# Side-chain edits in a minibinder against a Ralstonia DUF4304 protein

The target is a DUF4304 domain-containing protein from Ralstonia.

Target sequence: MLPVEAQFAPGLKALGFKKNASTWTRETSDAFQVVNLQKSAFGEQVYVNVAVYLKALGDETSPPEHRCHIRARLERIAPESVSEEIRSLNASLPMPALLLSALLDRAVAWLERVSSRPGLDSFVESAMAKLCFVHVKVRAHLTTFTPEG

Starting binder: HPLTPKQIFYLDDAAQAQRTVAALEATDDPEERAEHEAELNMIVSFFLDYGYVPKGKTPKERAESVIRAFPASQ

The predicted pose of the binder on its target:
Amino acid sequence: MLPVEAQFAPGLKALGFKKNASTWTRETSDAFQVVNLQKSAFGEQVYVNVAVYLKALGDETSPPEHRCHIRARLERIAPESVSEEIRSLNASLPMPALLLSALLDRAVAWLERVSSRPGLDSFVESAMAKLCFVHVKVRAHLTTFTPEG
Amino acid sequence: HPLTPKQIFYLDDAAQAQRTVAALEATDDPEERAEHEAELNMIVSFFLDYGYVPKGKTPKERAESVIRAFPASQ
Repeated sequence: MLPVEAQFAPGLKALGFKKNASTWTRETSDAFQVVNLQKSAFGEQVYVNVAVYLKALGDETSPPEHRCHIRARLERIAPESVSEEIRSLNASLPMPALLLSALLDRAVAWLERVSSRPGLDSFVESAMAKLCFVHVKVRAHLTTFTPEG
Repeated sequence: HPLTPKQIFYLDDAAQAQRTVAALEATDDPEERAEHEAELNMIVSFFLDYGYVPKGKTPKERAESVIRAFPASQ
């Protein structure tokens, strides 16, 4: 277990996520919310991936991060003030407690935004969505099921 | 040759792009191809932060242009 992985585990568990290897998953009524830690193949960097699997778009019951419909690297959706620190996450070193708290808050806020219909509607039109993977079925679904018709 | 942190980011992103290009070339399913092209567009956006301007009409061409421009092998 990586030092940063051990630091993420208690906070994610307290928020209702269940861990399997380097991946944490939380189920809501409409989605699976996923946090994944990925070690660099070439160095010591650790990437934090966040993802949402929308139940309306598929039948997975334990979706891996790469099969989720909306996916992002955390440093790309975080404020610039913390993005550089996220890019400095290291497989061999723990992170400062204030950074950990900021990362968890940002990851959960993004996951909750894209897991709700109003949040997802605003997200897909945002500049932030251009920095993320958005499955083609997501936009098709939103235009088909407009809340007011 | 020791790699800088920036070169390591580029290698991870370039490797992901190369795998995605291979997956795109391995399928004729239009939906799967669209998924892979969306992923390439996301990955290519990471290279803009470091001044690599993607070139080409398709997501594949743009991805290949930034993969070839990466200086880690130089």

All structures and binding outcomes here are computed predictions, not measurements.

## Helix 2 and the target's basic residues

The first variant combines E39R, M42L and S45T in binder helix 2 and ranks worse than the starting design, which remains the parent. Binder Glu39 forms a salt bridge with target Arg71, and arginine replaces that attraction with a like charge. Binder Leu42 keeps methionine's packing against target Cys132 and Phe133 and adds Leu131, while binder Thr45 only grazes target Arg76. The charge reversal is the likeliest culprit, though it is not isolated here.

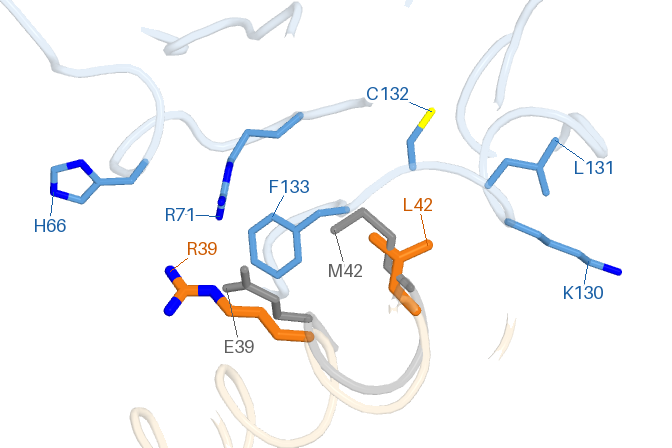
M42L and E39R near target Arg71, Leu131, Cys132 and Phe133, with old side chains gray, new ones orange and target residues blue. In every panel, a dashed line is a polar contact in that particular model; only those that persist from model to model count as bonds in the text.

E31P, earlier in the same helix, is predicted to bind worse. The binder's glutamate pairs with target Lys137, whereas proline makes no lasting contact. Losing that pair probably matters, and proline may also constrain the backbone unfavorably.

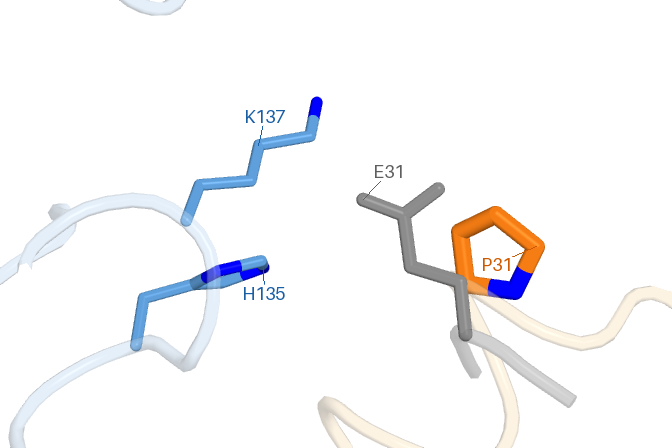
E31P beside target His135 and Lys137.

F46Y ranks about level with the parent and is not kept. Either ring lies against target Arg73 and Arg76, so the added hydroxyl seems to contribute little.

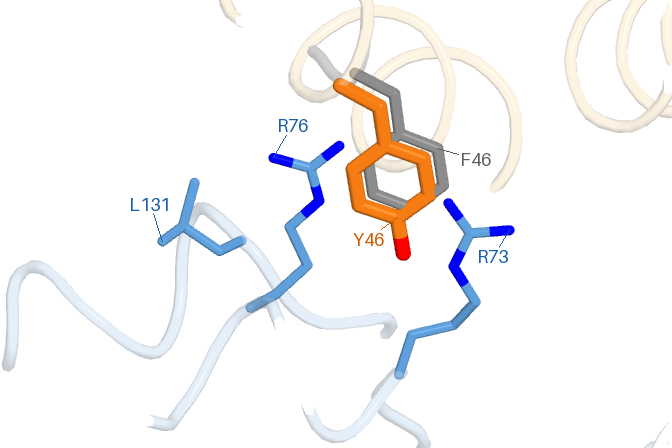
F46Y with target Arg73, Arg76 and Leu131.

On its own, E39R ranks far worse. The binder can no longer be placed reliably, consistent with repulsion from target Arg71 where there was a salt bridge. The contacts do not explain why the same edit costs less alongside M42L and S45T.

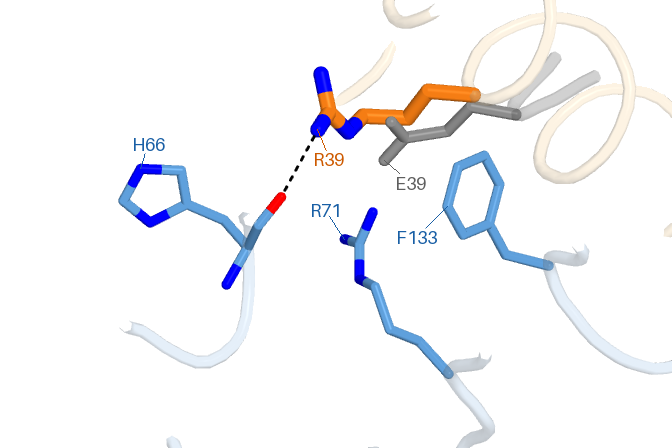
E39R near target His66, Arg71 and Phe133.

With F46V, predicted binding is worse. Valine still touches target Arg76 but no longer reaches Arg73, and binder Glu35 loses its hydrogen bond to target His135. Since tyrosine is tolerated, the position appears to need a side chain broad enough to span both arginines.

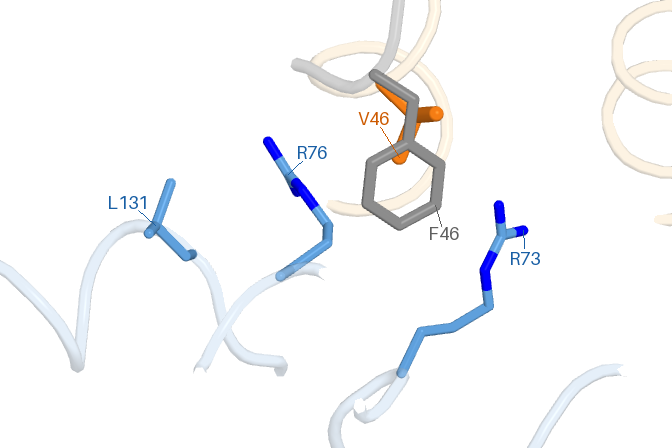
F46V with target Arg73, Arg76 and Leu131.

A38M ranks worse. Binder Ala38 sits against target Phe133, while the longer methionine meets target Val136 instead. It may be too long to settle where alanine fits.

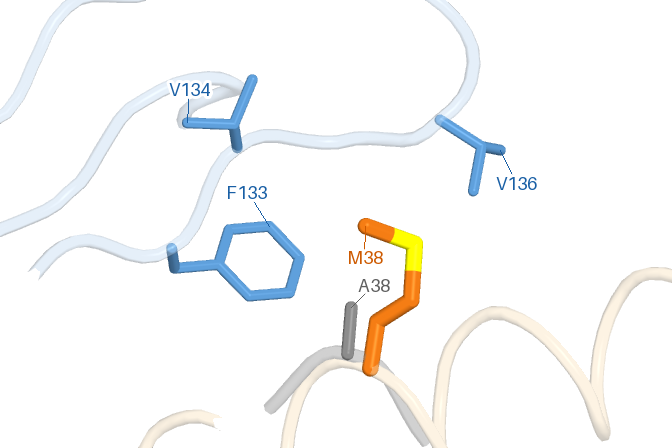
A38M beside target Phe133, Val134 and Val136.

The E39W variant is predicted to bind worse. Tryptophan lies against target Arg71 and Phe133 but cannot form glutamate's salt bridge, suggesting that packing here is a poor substitute for negative charge.

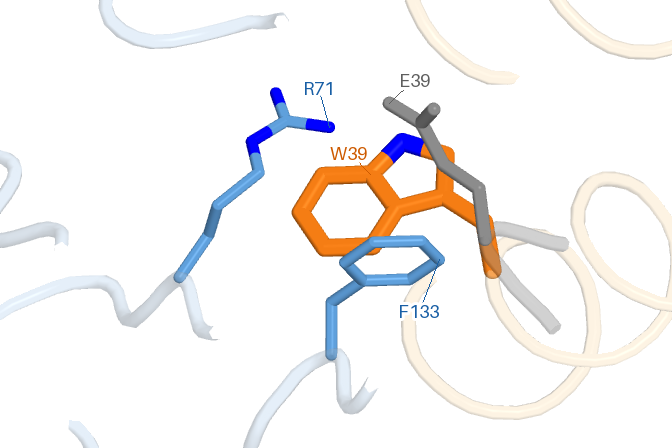
E39W with target Arg71 and Phe133.

## Helix 1 and the periphery

D12W, in binder helix 1, ranks far worse. In the parent, Asp12 hydrogen-bonds to the target's Ser40 and Tyr47 side chains and Ala41 backbone, and rests against target Phe42. With tryptophan, no dependable binding arrangement emerges. A bulky indole probably cannot fit this polar site or satisfy its hydrogen-bond donors.

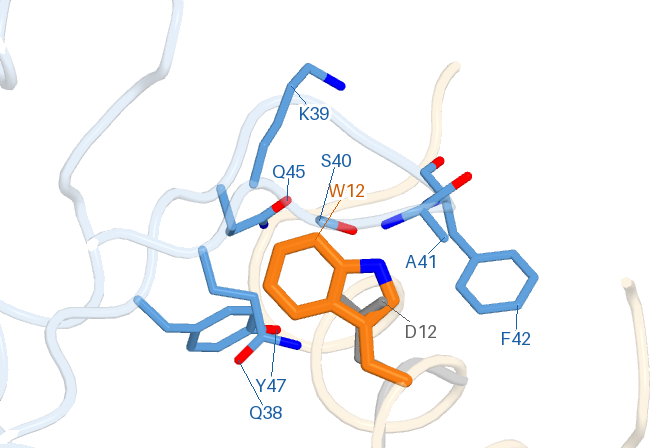
D12W laid onto the parent's pose, near target Ser40, Ala41, Phe42 and Tyr47.

In binder helix 3, P71F ranks worse. Neither side chain touches the target consistently. Binder Phe9 shifts from target Gln45 toward Glu75, but the contacts offer no clear explanation.

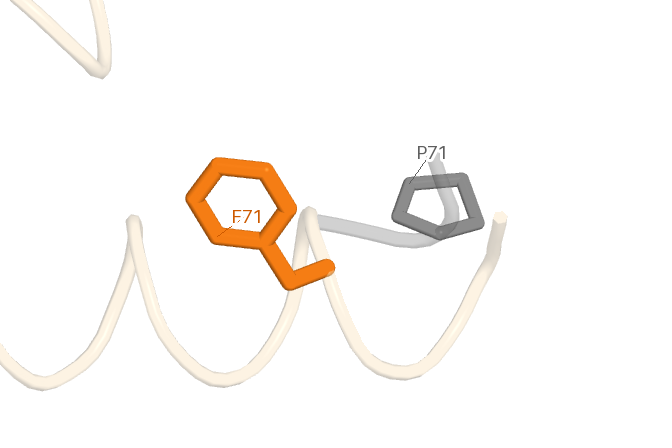
P71F, with no target residue close enough to draw.

F9R, in helix 1, is predicted to bind better, and this variant becomes the parent. Binder Phe9 lay against target Gln45, Tyr47 and Arg87. Arginine keeps the packing with Tyr47 and Arg87, and adds a salt bridge to target Glu84 and a hydrogen bond to the Arg87 backbone. Its long stem and charged tip plausibly suit this mixed surface well enough to outweigh the nearby positive charge of Arg87.

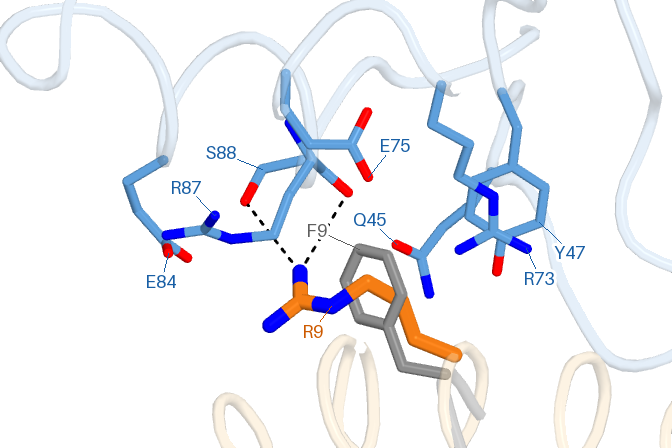
F9R among target Tyr47, Glu75, Glu84 and Arg87.

## Across the two-helix face

Together, L11I, D12E and E35F rank worse than the new parent. Binder Ile11 loses leucine's contact with target Phe42, while binder Glu12 retains aspartate's hydrogen bonds. Binder Phe35 gives up the hydrogen bond to target His135, although it packs against that residue and target Arg67 and Phe133. Binder Arg9 also loses its bond to the target backbone. Any of these losses, or glutamate's extra length, could be responsible.

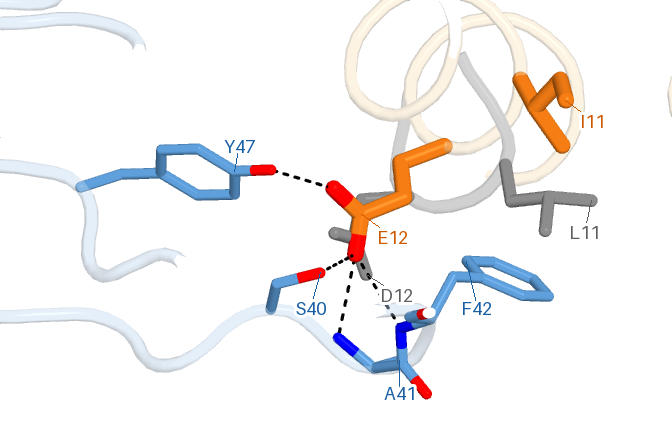
D12E and L11I near target Ser40, Ala41, Phe42 and Tyr47.

The combination of D13Q, E31F and F46Y is predicted to bind far worse. It removes the salt bridges from binder Asp13 to target Arg73 and from binder Glu31 to target Lys137. Binder Tyr46 packs as phenylalanine does and was neutral earlier, so suspicion falls on the lost acids, whose shares cannot be separated.

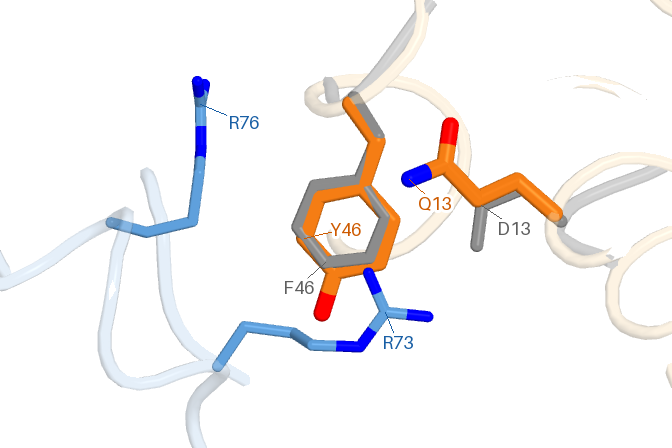
F46Y and D13Q beside target Arg73 and Arg76.

A variant carrying P5R, M42W and L48E ranks better and becomes the parent, retaining F9R. Binder Arg5 preserves proline's backbone hydrogen bond to target Gln45, and also packs against target Ser88 and bonds to its backbone. Binder Trp42 covers target Arg71, Cys132 and Phe133, as methionine did in the outgoing parent, while adding contact with target Ala72 and a hydrogen bond to the target's Leu131 backbone. An indole offers both a broad face and an NH donor, which may suit this patch. Binder position 48 makes no stable contact before or after, and binder Tyr50 gains a hydrogen bond to target Arg73. The new contacts at positions 5 and 42 are plausible contributors, but no single edit can take the credit.

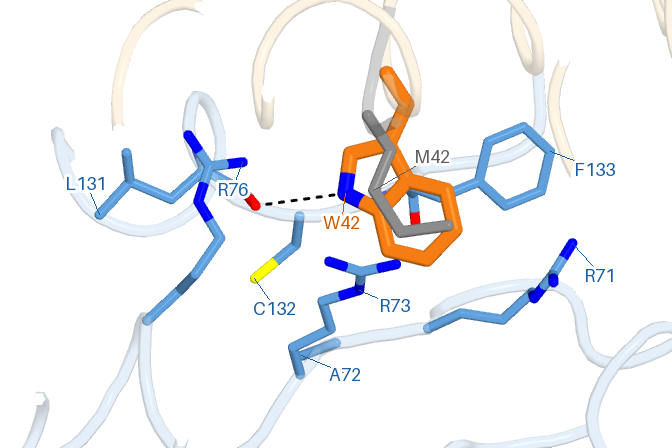
M42W among target Arg71, Ala72, Leu131, Cys132 and Phe133.

## The target's Phe42 and Phe133 loops

L3M, in the binder's N-terminal loop, leaves the ranking essentially unchanged and is not carried forward. Leucine has no persistent contact and methionine only brushes target Phe42, apparently too lightly to matter.

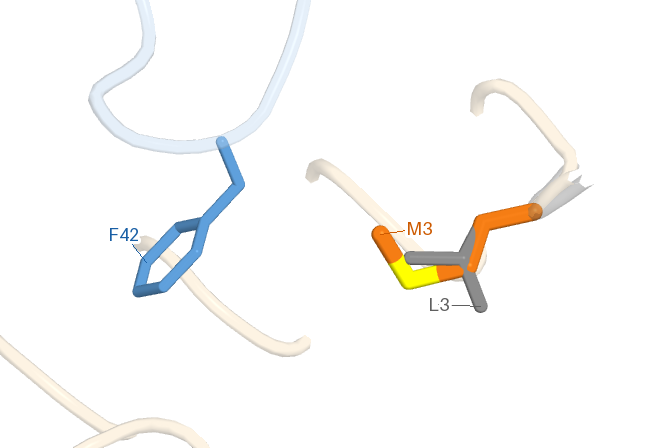
L3M near target Phe42.

D12S is predicted to bind worse than the parent. Serine keeps the hydrogen bond to target Ser40 but loses those to target Tyr47 and the Ala41 backbone, along with the packing against Phe42. A short hydroxyl seems unable to bridge the site as a carboxylate does. Binder Arg5 also loses its bond to target Ser88, and binder Asp49 its salt bridge to target Arg87.

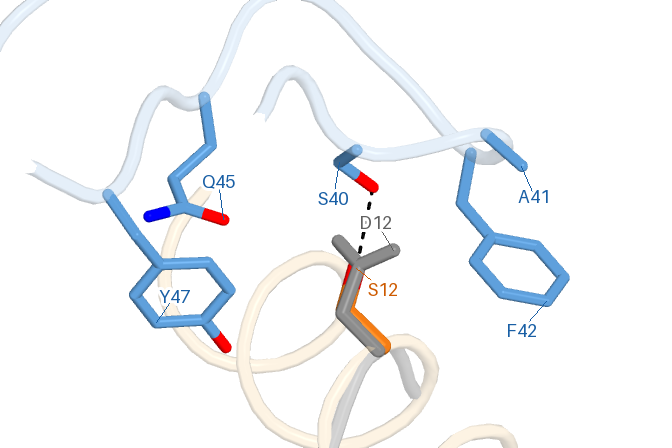
D12S with target Ser40, Ala41, Phe42 and Tyr47.

Combining L3M, P30E and A38V gives about the same rank, so the parent stands. Binder Met3 again skims target Phe42, and binder position 30 stays out of steady contact. Binder Val38 packs against target Phe133 and Val136, where alanine in this parent only grazes Phe133. Valine appears tolerated in this company, without a net gain.

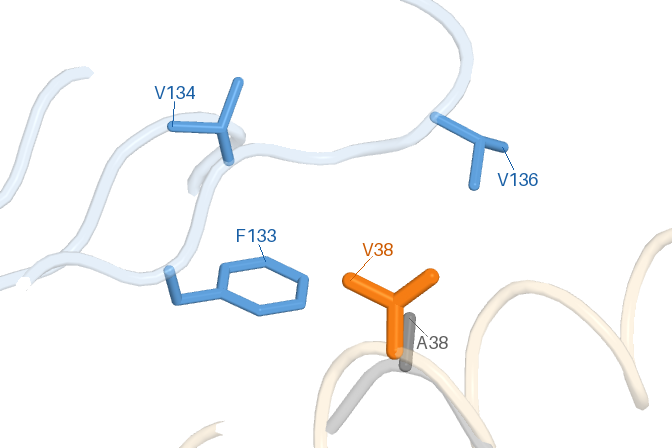
A38V beside target Phe133, Val134 and Val136.

## The whole interface

The best design carries P5R, F9R, M42W and L48E. It ranks far better than the start, and its interface is predicted with confidence.

Final binder: HPLTRKQIRYLDDAAQAQRTVAALEATDDPEERAEHEAELNWIVSFFEDYGYVPKGKTPKERAESVIRAFPASQ

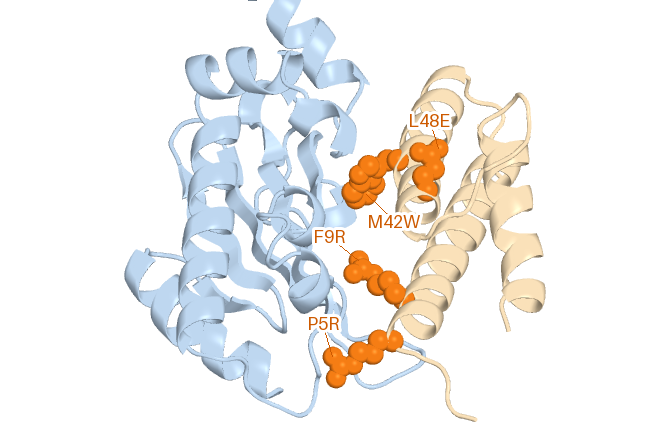
The final complex, with the target pale blue, the binder pale orange and side chains that differ from the start as orange spheres.

Above all, the predictions favor acidic side chains facing the target's arginines. Binder Asp13 pairs with target Arg73, binder Glu39 with target Arg71, and binder Asp49 with target Arg76 and Arg87. Hydrogen bonds from binder Glu35, Ser45 and Tyr50 reach target His135, Arg76 and Arg73, respectively. Binder Glu31 also seems worth keeping, although its salt bridge is not among the final contacts.

On helix 1, the preferred residue at position 12 is aspartate, which ties together target Ser40, Ala41 and Tyr47. Nonpolar binder Ile8, Leu11 and Ala15 surround target Phe42. Arginine at binder position 9 is the only edit that improves the ranking by itself. It bonds to the target's Arg87 backbone and finds a target acid, Glu84 at first and Glu75 in the final model.

On helix 2, the predictions favor an aromatic ring at position 46 and a small side chain at 38. Binder Trp42 and helix 1's Arg5 both reach the target backbone, but are supported only as a set with Glu48. The changes to avoid are a positive charge at 39, a much larger or smaller residue at 12, and trading the interface acids for neutral or aromatic side chains, even where these add packing.